The target was a DUF4354 domain-containing protein.

Target sequence: MKKSYLLLYPICFLFSIAASSVPPEVIVYAKQKETGSIFSPHKFTYTKDFDVTVVNFSQGEIDLSKYCFKAMLGMKEFNVDTIDEKLASKKLKNGERLRGVVVFSSNNSDVTQANIVQLTDKCKKN

Starting binder: PHMTPEEIEQLRALVKELGGKGVRLNITFDDKNRYEAHLAGGVRLNQAQKALVRAFVRMMIALRQ

Predicted structure:
């Protein structure tokens, strides 16, 4: 048997990127803001703030209550700690934009290095 | 600092095409107002497409200020 040959499939990258139901014409624009930490006797929590704008260029309305923001550092995801309510609940018509603050937190200090904000339908807690 | 209707439609078409490939356009500014446009999967934009993204970023900066 010729070793190694059977392992060279062309990578059918199953774009294992889990499909999001957020239309791609919904653009998230984020400006990095402050980082912080919250310390208690037994726990450290780190925070990262973003000034976030969502712009709906899609042809339909987007209901933000169906989605969640995630901050990313590479493959690491971080969850929202605090969010302006309108970013969590408003329905955006075609052409509308909406600006607010989103705070992400984690017990892992890597959250302070997060540099991407995504909108996703994967709102699993934690 | 406004995009023309044609530029807006071209941007919309671009992000829709990228979405068909499973790629989202994410724009983040750092604390020094330098921006990054994030594309998964090694997708590259040509010069005209980069100009559209830059025009969008300029418009968004103007609207926030």
């Amino acid at each position: 048997m010729k070793k190694s040959y059977l392992l060279l499939y062309p990578i059918c990258f199953l774009f294992s990127i889990a499909a999001s139901s957020v239309p791609p014409e919904v653009i998230v624009y984020a400006k990095q803001k402050e980082t912080g930490s919250i310390f208690s006797p037994h726990k450290f929590t780190y925070t990262k703030d973003f000034d976030v704008t969502v712009v709906n260029f899609s042809q339909g309305e987007i209901d933000l209550s169906k989605y969640c923001f995630k901050a990313m550092l590479g493959m690491k995801e971080f969850n929202v700690d605090t969010i302006d309510e309108k970013l969590a609940s408003k329905k955006l018509k075609n052409g509308e934009r909406l600006r607010g603050v989103v705070v992400f937190s984690s017990n892992n200090s890597d959250v302070t290095q997060a540099n991407i904000v995504q909108l996703t339908d994967k709102c699993k807690k934690n | 600092p406004h995009m023309t209707p044609e530029e807006i439609e071209q941007l919309r078409a671009l992000v829709k095409e990228l979405g068909g490939k499973g790629v989202r356009l994410n724009i983040t500014f750092d604390d020094k107002n330098r921006y990054e446009a994030h594309l998964a999967g090694g997708v590259r934009l040509n010069q005209a497409q980069k100009a559209l993204v830059r025009a969008f970023v300029r418009m968004m900066i103007a609207l926030r200020q």

All structures and shifts in binding described here came from computation, and none was measured.

The first variant was Asn33Gly, in the binder's second strand. With it included, the binder was predicted to closely track the starting design, which served as the initial reference. Asn33 had hydrogen-bonded to target Lys31, while glycine made no lasting contact, so that bond probably contributed little.

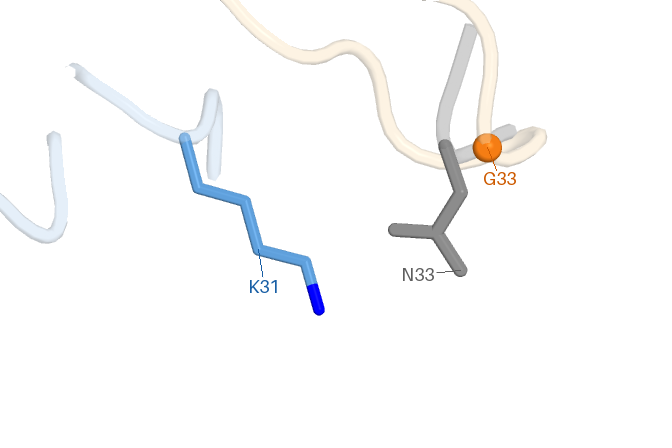
Asn33Gly beside target Lys31, with the old side chain gray, the new one orange and target residues blue. In every panel, a dashed line is a polar contact in that particular model; the text follows the consensus of the predictions, so the two can differ.

Predicted affinity after Arg64Tyr, in the second helix, stood level with that of the reference. Arginine had formed a salt bridge with target Asp51 and touched Tyr29, but also sat near the target's positively charged Arg99. Tyrosine kept a hydrogen bond to target Thr53 and still leaned on Arg99. Losing an attraction and a repulsion together may have been an even trade.

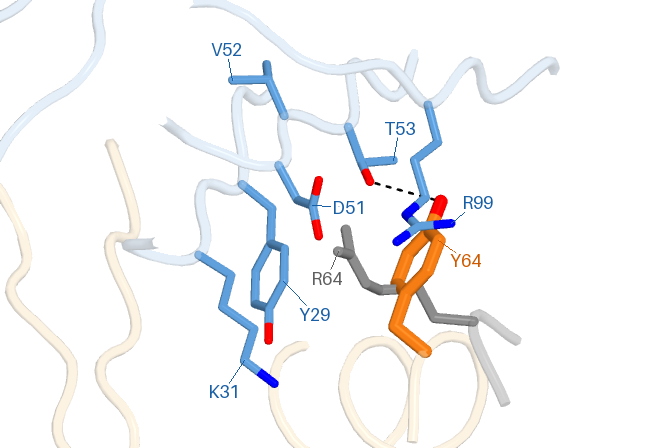
Arg64Tyr with target Tyr29, Asp51, Thr53 and Arg99.

The model suggested that Asn26Phe, in the first strand, had little effect on recognition of the target. Asparagine had rested against target Ile116. The variant could not be placed reliably, so its contacts offered no explanation.

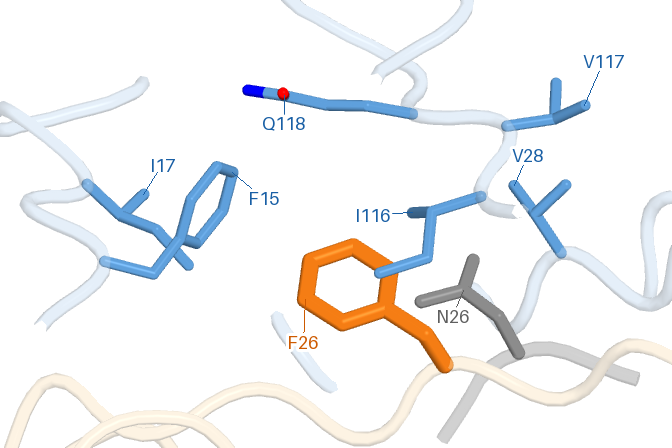
Asn26Phe near target Val28, Ile116, Val117 and Gln118.

With Leu14Ala in its first helix, the binder was expected to underperform the reference. Leu14 had no persistent target contact, and the variant's pose was uncertain. The leucine may have supported the binder's own fold, but the contacts did not settle this.

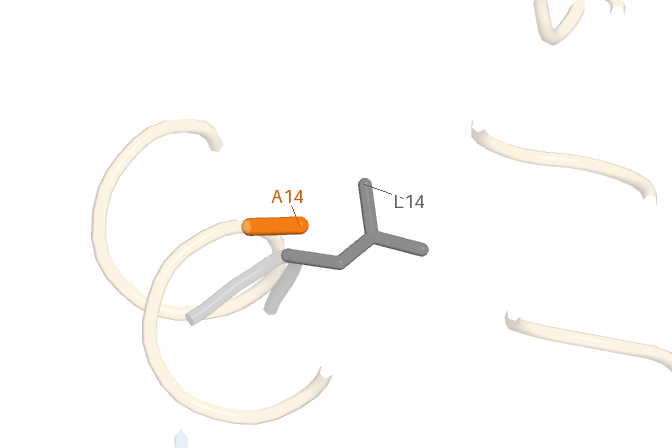
Leu14Ala, with no target residue close enough to draw.

Computed affinity after Gly19Met, also in the first helix, fell below that of the reference. Glycine had only grazed target Pro24, and no dependable pose emerged for methionine. Possibly the site lacked room for a side chain or needed glycine's backbone flexibility.

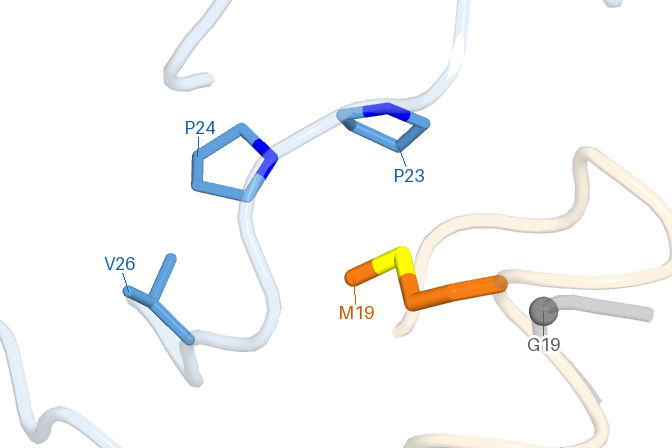
Gly19Met alongside target Pro23, Pro24 and Val26.

The model indicated that the loop change Arg24Gln greatly enhanced recognition. Arginine had hydrogen-bonded to the target backbone at Val22, Pro23 and Val26. Glutamine instead nestled against target Val26 and Leu119 and hydrogen-bonded to the Leu119 backbone. The shorter, neutral side chain probably suited these nonpolar strand residues better while still satisfying a backbone group.

Contacts shifted elsewhere too. Binder Leu25 gained target Ile27, binder Arg12 bonded to target Asn94, and binder Val15 exchanged target Pro24 for Phe57, although the second helix lost some packing. This variant became the reference.

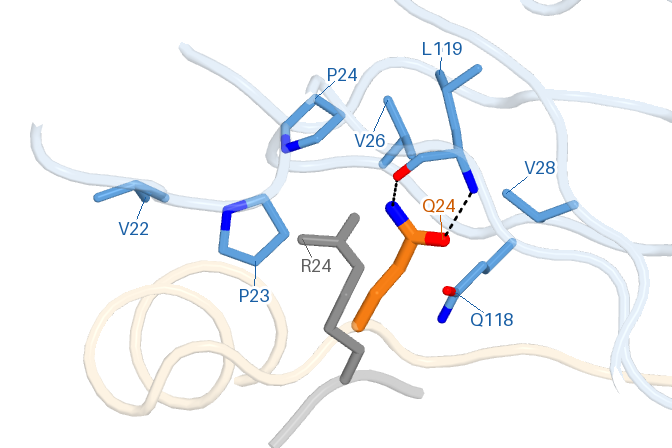
Arg24Gln among target Val22, Pro23, Val26 and Leu119.

Carrying Glu7Gln in the first helix, the binder was predicted to keep pace with the new reference. Neither residue engaged the target steadily, which was consistent with the charge here mattering little.

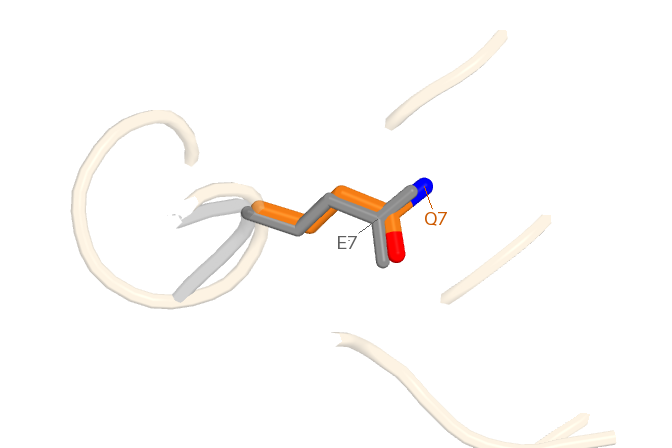
Glu7Gln, with no target residue within drawing distance.

Modelled affinity after Val15Arg stood far below that of the reference. From the first helix, valine had packed against target Glu25, Ile27 and Phe57. Arginine kept Phe57 and hydrogen-bonded to the target's Pro24 backbone, but both it and binder Leu11 lost target Ile27. A long, charged side chain apparently disrupted this hydrophobic cluster, and new contacts from binder His2 and Met3 did not compensate.

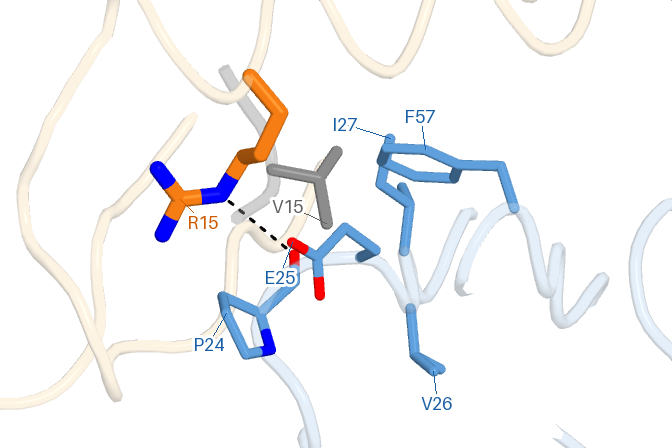
Val15Arg with target Pro24, Glu25, Ile27 and Phe57.

The model suggested that Gln24Val severely hindered recognition. There was no trustworthy pose to inspect, but valine's side chain could not have reproduced glutamine's hydrogen bond to the target's Leu119 backbone. Taken with the arginine result, this implied that the loop position needed moderate reach and a neutral polar tip.

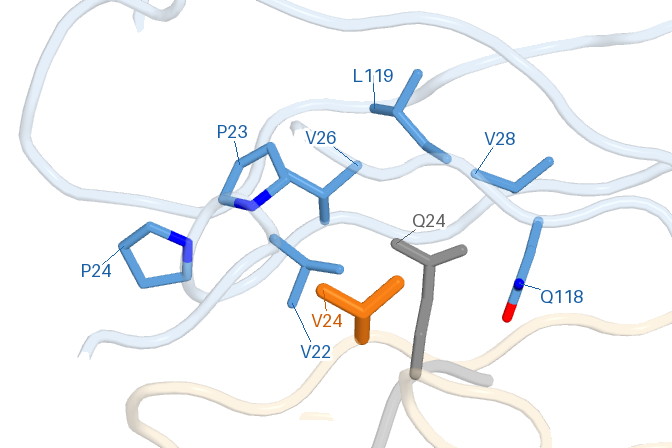
Gln24Val near target Val26, Val28 and Leu119.

With Arg64Asp included, the binder was predicted to outbind the reference. Aspartate gave up arginine's contacts with target Tyr29, Asp51 and Thr53 and formed a salt bridge with target Arg99, while binder Phe56 picked up Tyr29. Since neutral tyrosine had brought no gain in the starting design, the benefit plausibly came from turning the repulsion with Arg99 into an attraction. The change joined Arg24Gln in the reference.

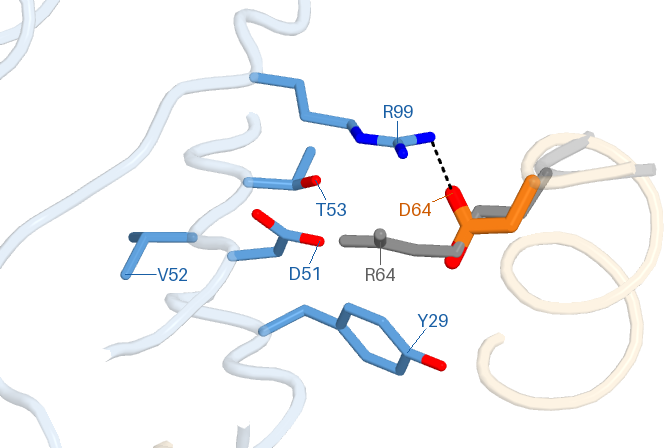
Arg64Asp with target Tyr29, Asp51, Thr53 and Arg99.

Expected affinity after Leu63Phe, in the second helix, was about equal to that of the reference. Both side chains lay against target Arg97, and the aromatic ring found no additional partner.

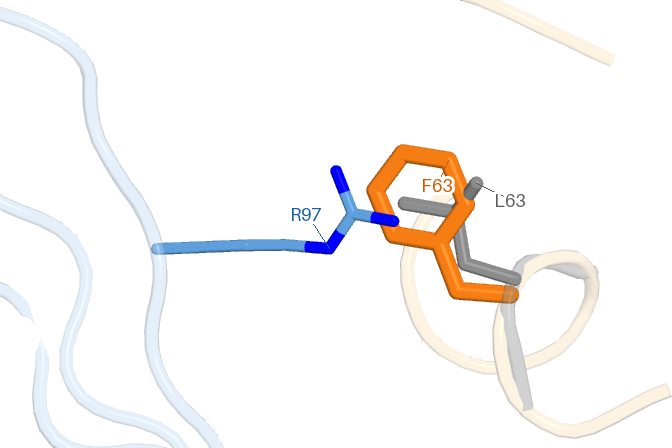
Leu63Phe next to target Arg97.

According to the model, Asn26Met hindered recognition. In this reference, asparagine touched target Ile116 and Gln118 and hydrogen-bonded to the Val117 backbone. Methionine packed along the same stretch without that bond, which likely explained the decline. The bond had been absent from the starting design, perhaps the reason phenylalanine had been tolerated there.

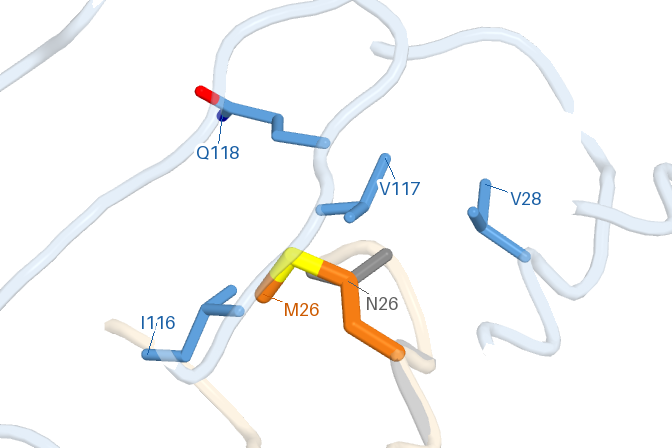
Asn26Met near target Ile116, Val117 and Gln118, with the old binder laid onto the new pose.

With Leu11Ala in the first helix, the binder was predicted to fall far short of the reference. Leucine had covered target Ile27 and Phe57, whereas alanine scarcely reached Phe57. Binder Arg12 also lost its packing against Phe57, and binder Val15 lost target Glu25 and Ile27. Despite new contacts from the binder's loop, the change seemed to remove an anchor for the helix.

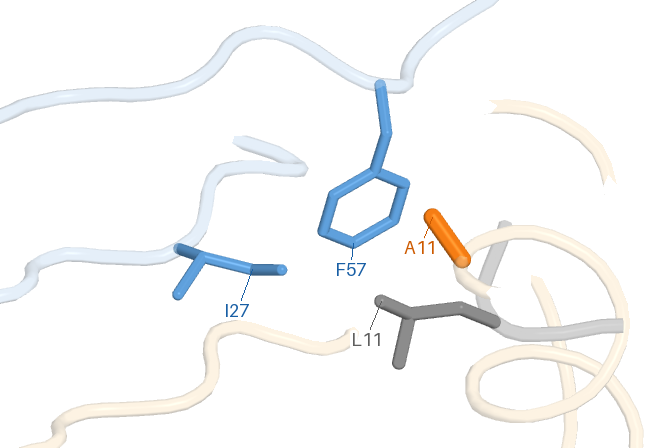
Leu11Ala facing target Ile27 and Phe57.

Computed affinity after Leu63Gly stayed level with that of the reference. The contact with target Arg97 disappeared, as did that between binder Phe56 and target Tyr29. With both phenylalanine and glycine tolerated, packing against Arg97 looked dispensable.

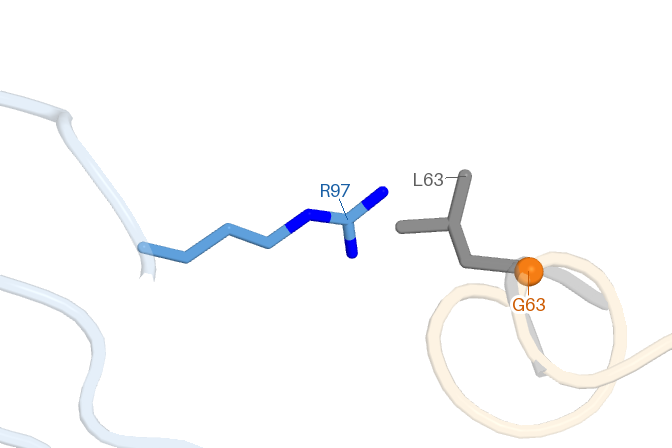
Leu63Gly next to target Arg97.

The model suggested that Ile8Leu left recognition essentially unchanged. Either side chain only brushed target Phe57 from the first helix, so moving the branch point presumably had little to act on.

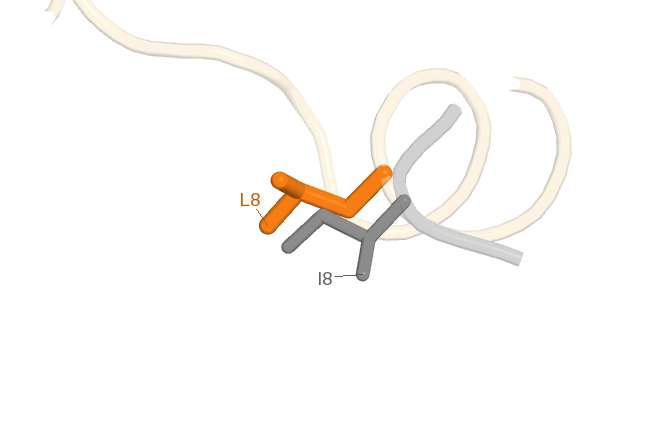
Ile8Leu, with no target residue near enough to be shown.

With the loop change Leu25Trp, the binder was expected to underperform the reference by a wide margin. Tryptophan preserved leucine's packing against target Ile27 and its backbone hydrogen bond with target Val28. However, binder Phe56 lost target Tyr29 and Val55, suggesting that the bulky ring pushed the second helix out of position.

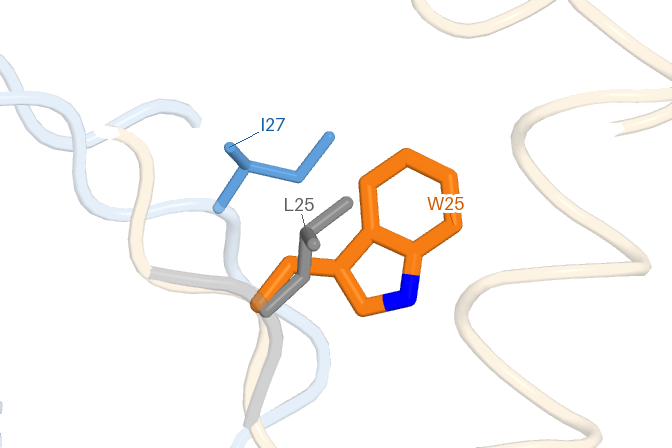
Leu25Trp against target Ile27.

Predicted affinity after Phe29Val, in the first strand, rose above that of the reference. Valine retained the backbone hydrogen bonds with target Ala30 and Gln32 and the packing against target Tyr29. It no longer touched target Lys31, and binder Leu63 lost target Arg97, so the contacts alone did not explain the gain. Valine's preference for strand conformations may have steadied the pairing. This change was also carried into the reference.

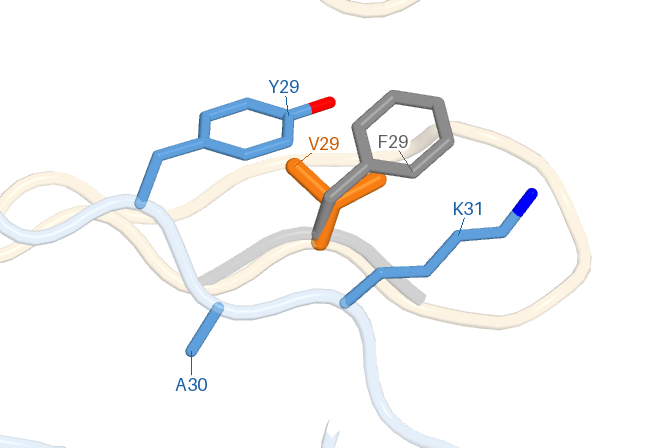
Phe29Val with target Tyr29, Ala30 and Lys31.

The model indicated that Lys16Arg, in the first helix, made no real difference to recognition. Lysine had been in marginal contact with target Glu25. Arginine kept the charge and added only glancing contacts with target Phe57 and Gln59.

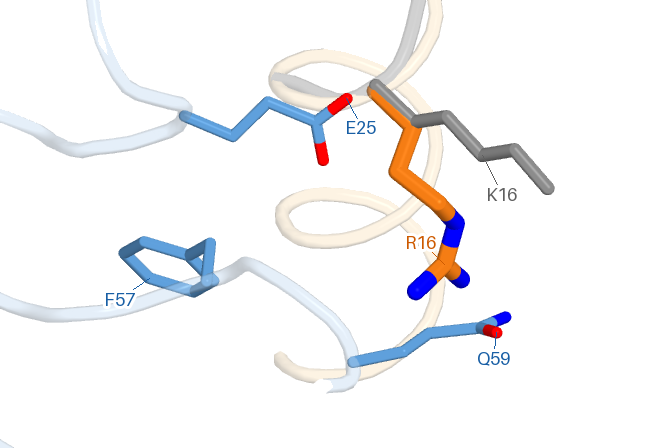
Lys16Arg near target Glu25, Phe57 and Gln59.

With Arg12Glu in the same helix, the binder was predicted to roughly match the reference. Glutamate lost arginine's hydrogen bonds to target Asn94 and the Phe57 backbone but still rested on Phe57. Since even a charge reversal was tolerated, those bonds probably added little.

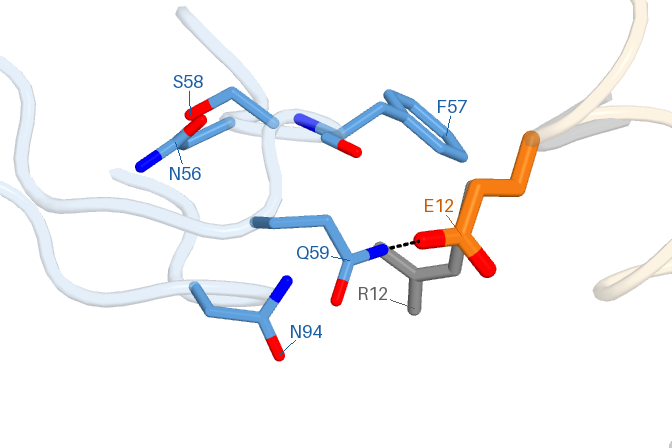
Arg12Glu with target Phe57, Gln59 and Asn94.

The best design overall was Arg24Gln/Phe29Val/Arg64Asp, which had a confidently modelled interface and was predicted to bind far better than the start.

Its sequence: PHMTPEEIEQLRALVKELGGKGVQLNITVDDKNRYEAHLAGGVRLNQAQKALVRAFVRMMIALDQ

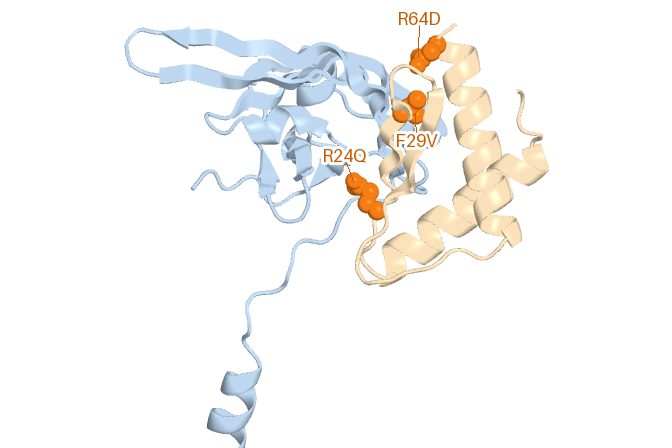
The whole final complex, with the target pale blue, the binder pale orange and side chains that differ from the start as orange spheres.

Overall, the predictions favored a binder whose residues 25, 27 and 29 paired backbone to backbone with the target strand from Val28 to Gln32, with valine preferred to phenylalanine at binder position 29. Neutral amides suited binder positions 24 and 26, where glutamine and asparagine reached the target backbone at Leu119 and Val117, respectively. Binder Leu11, Val15, Leu25 and Phe56 supplied hydrophobic cover for the target patch around Ile27 and Phe57, and an acidic residue at binder position 64 complemented target Arg99.

The predictions argued against shrinking binder Leu11 or Leu14, putting a long charged side chain at 15, or adding bulk at 19 or 25. They also disfavored arginine or valine at 24 and methionine at 26. Binder positions 7, 8, 12, 16, 33 and 63 tolerated the changes tried, making them the likeliest places to vary without losing predicted affinity.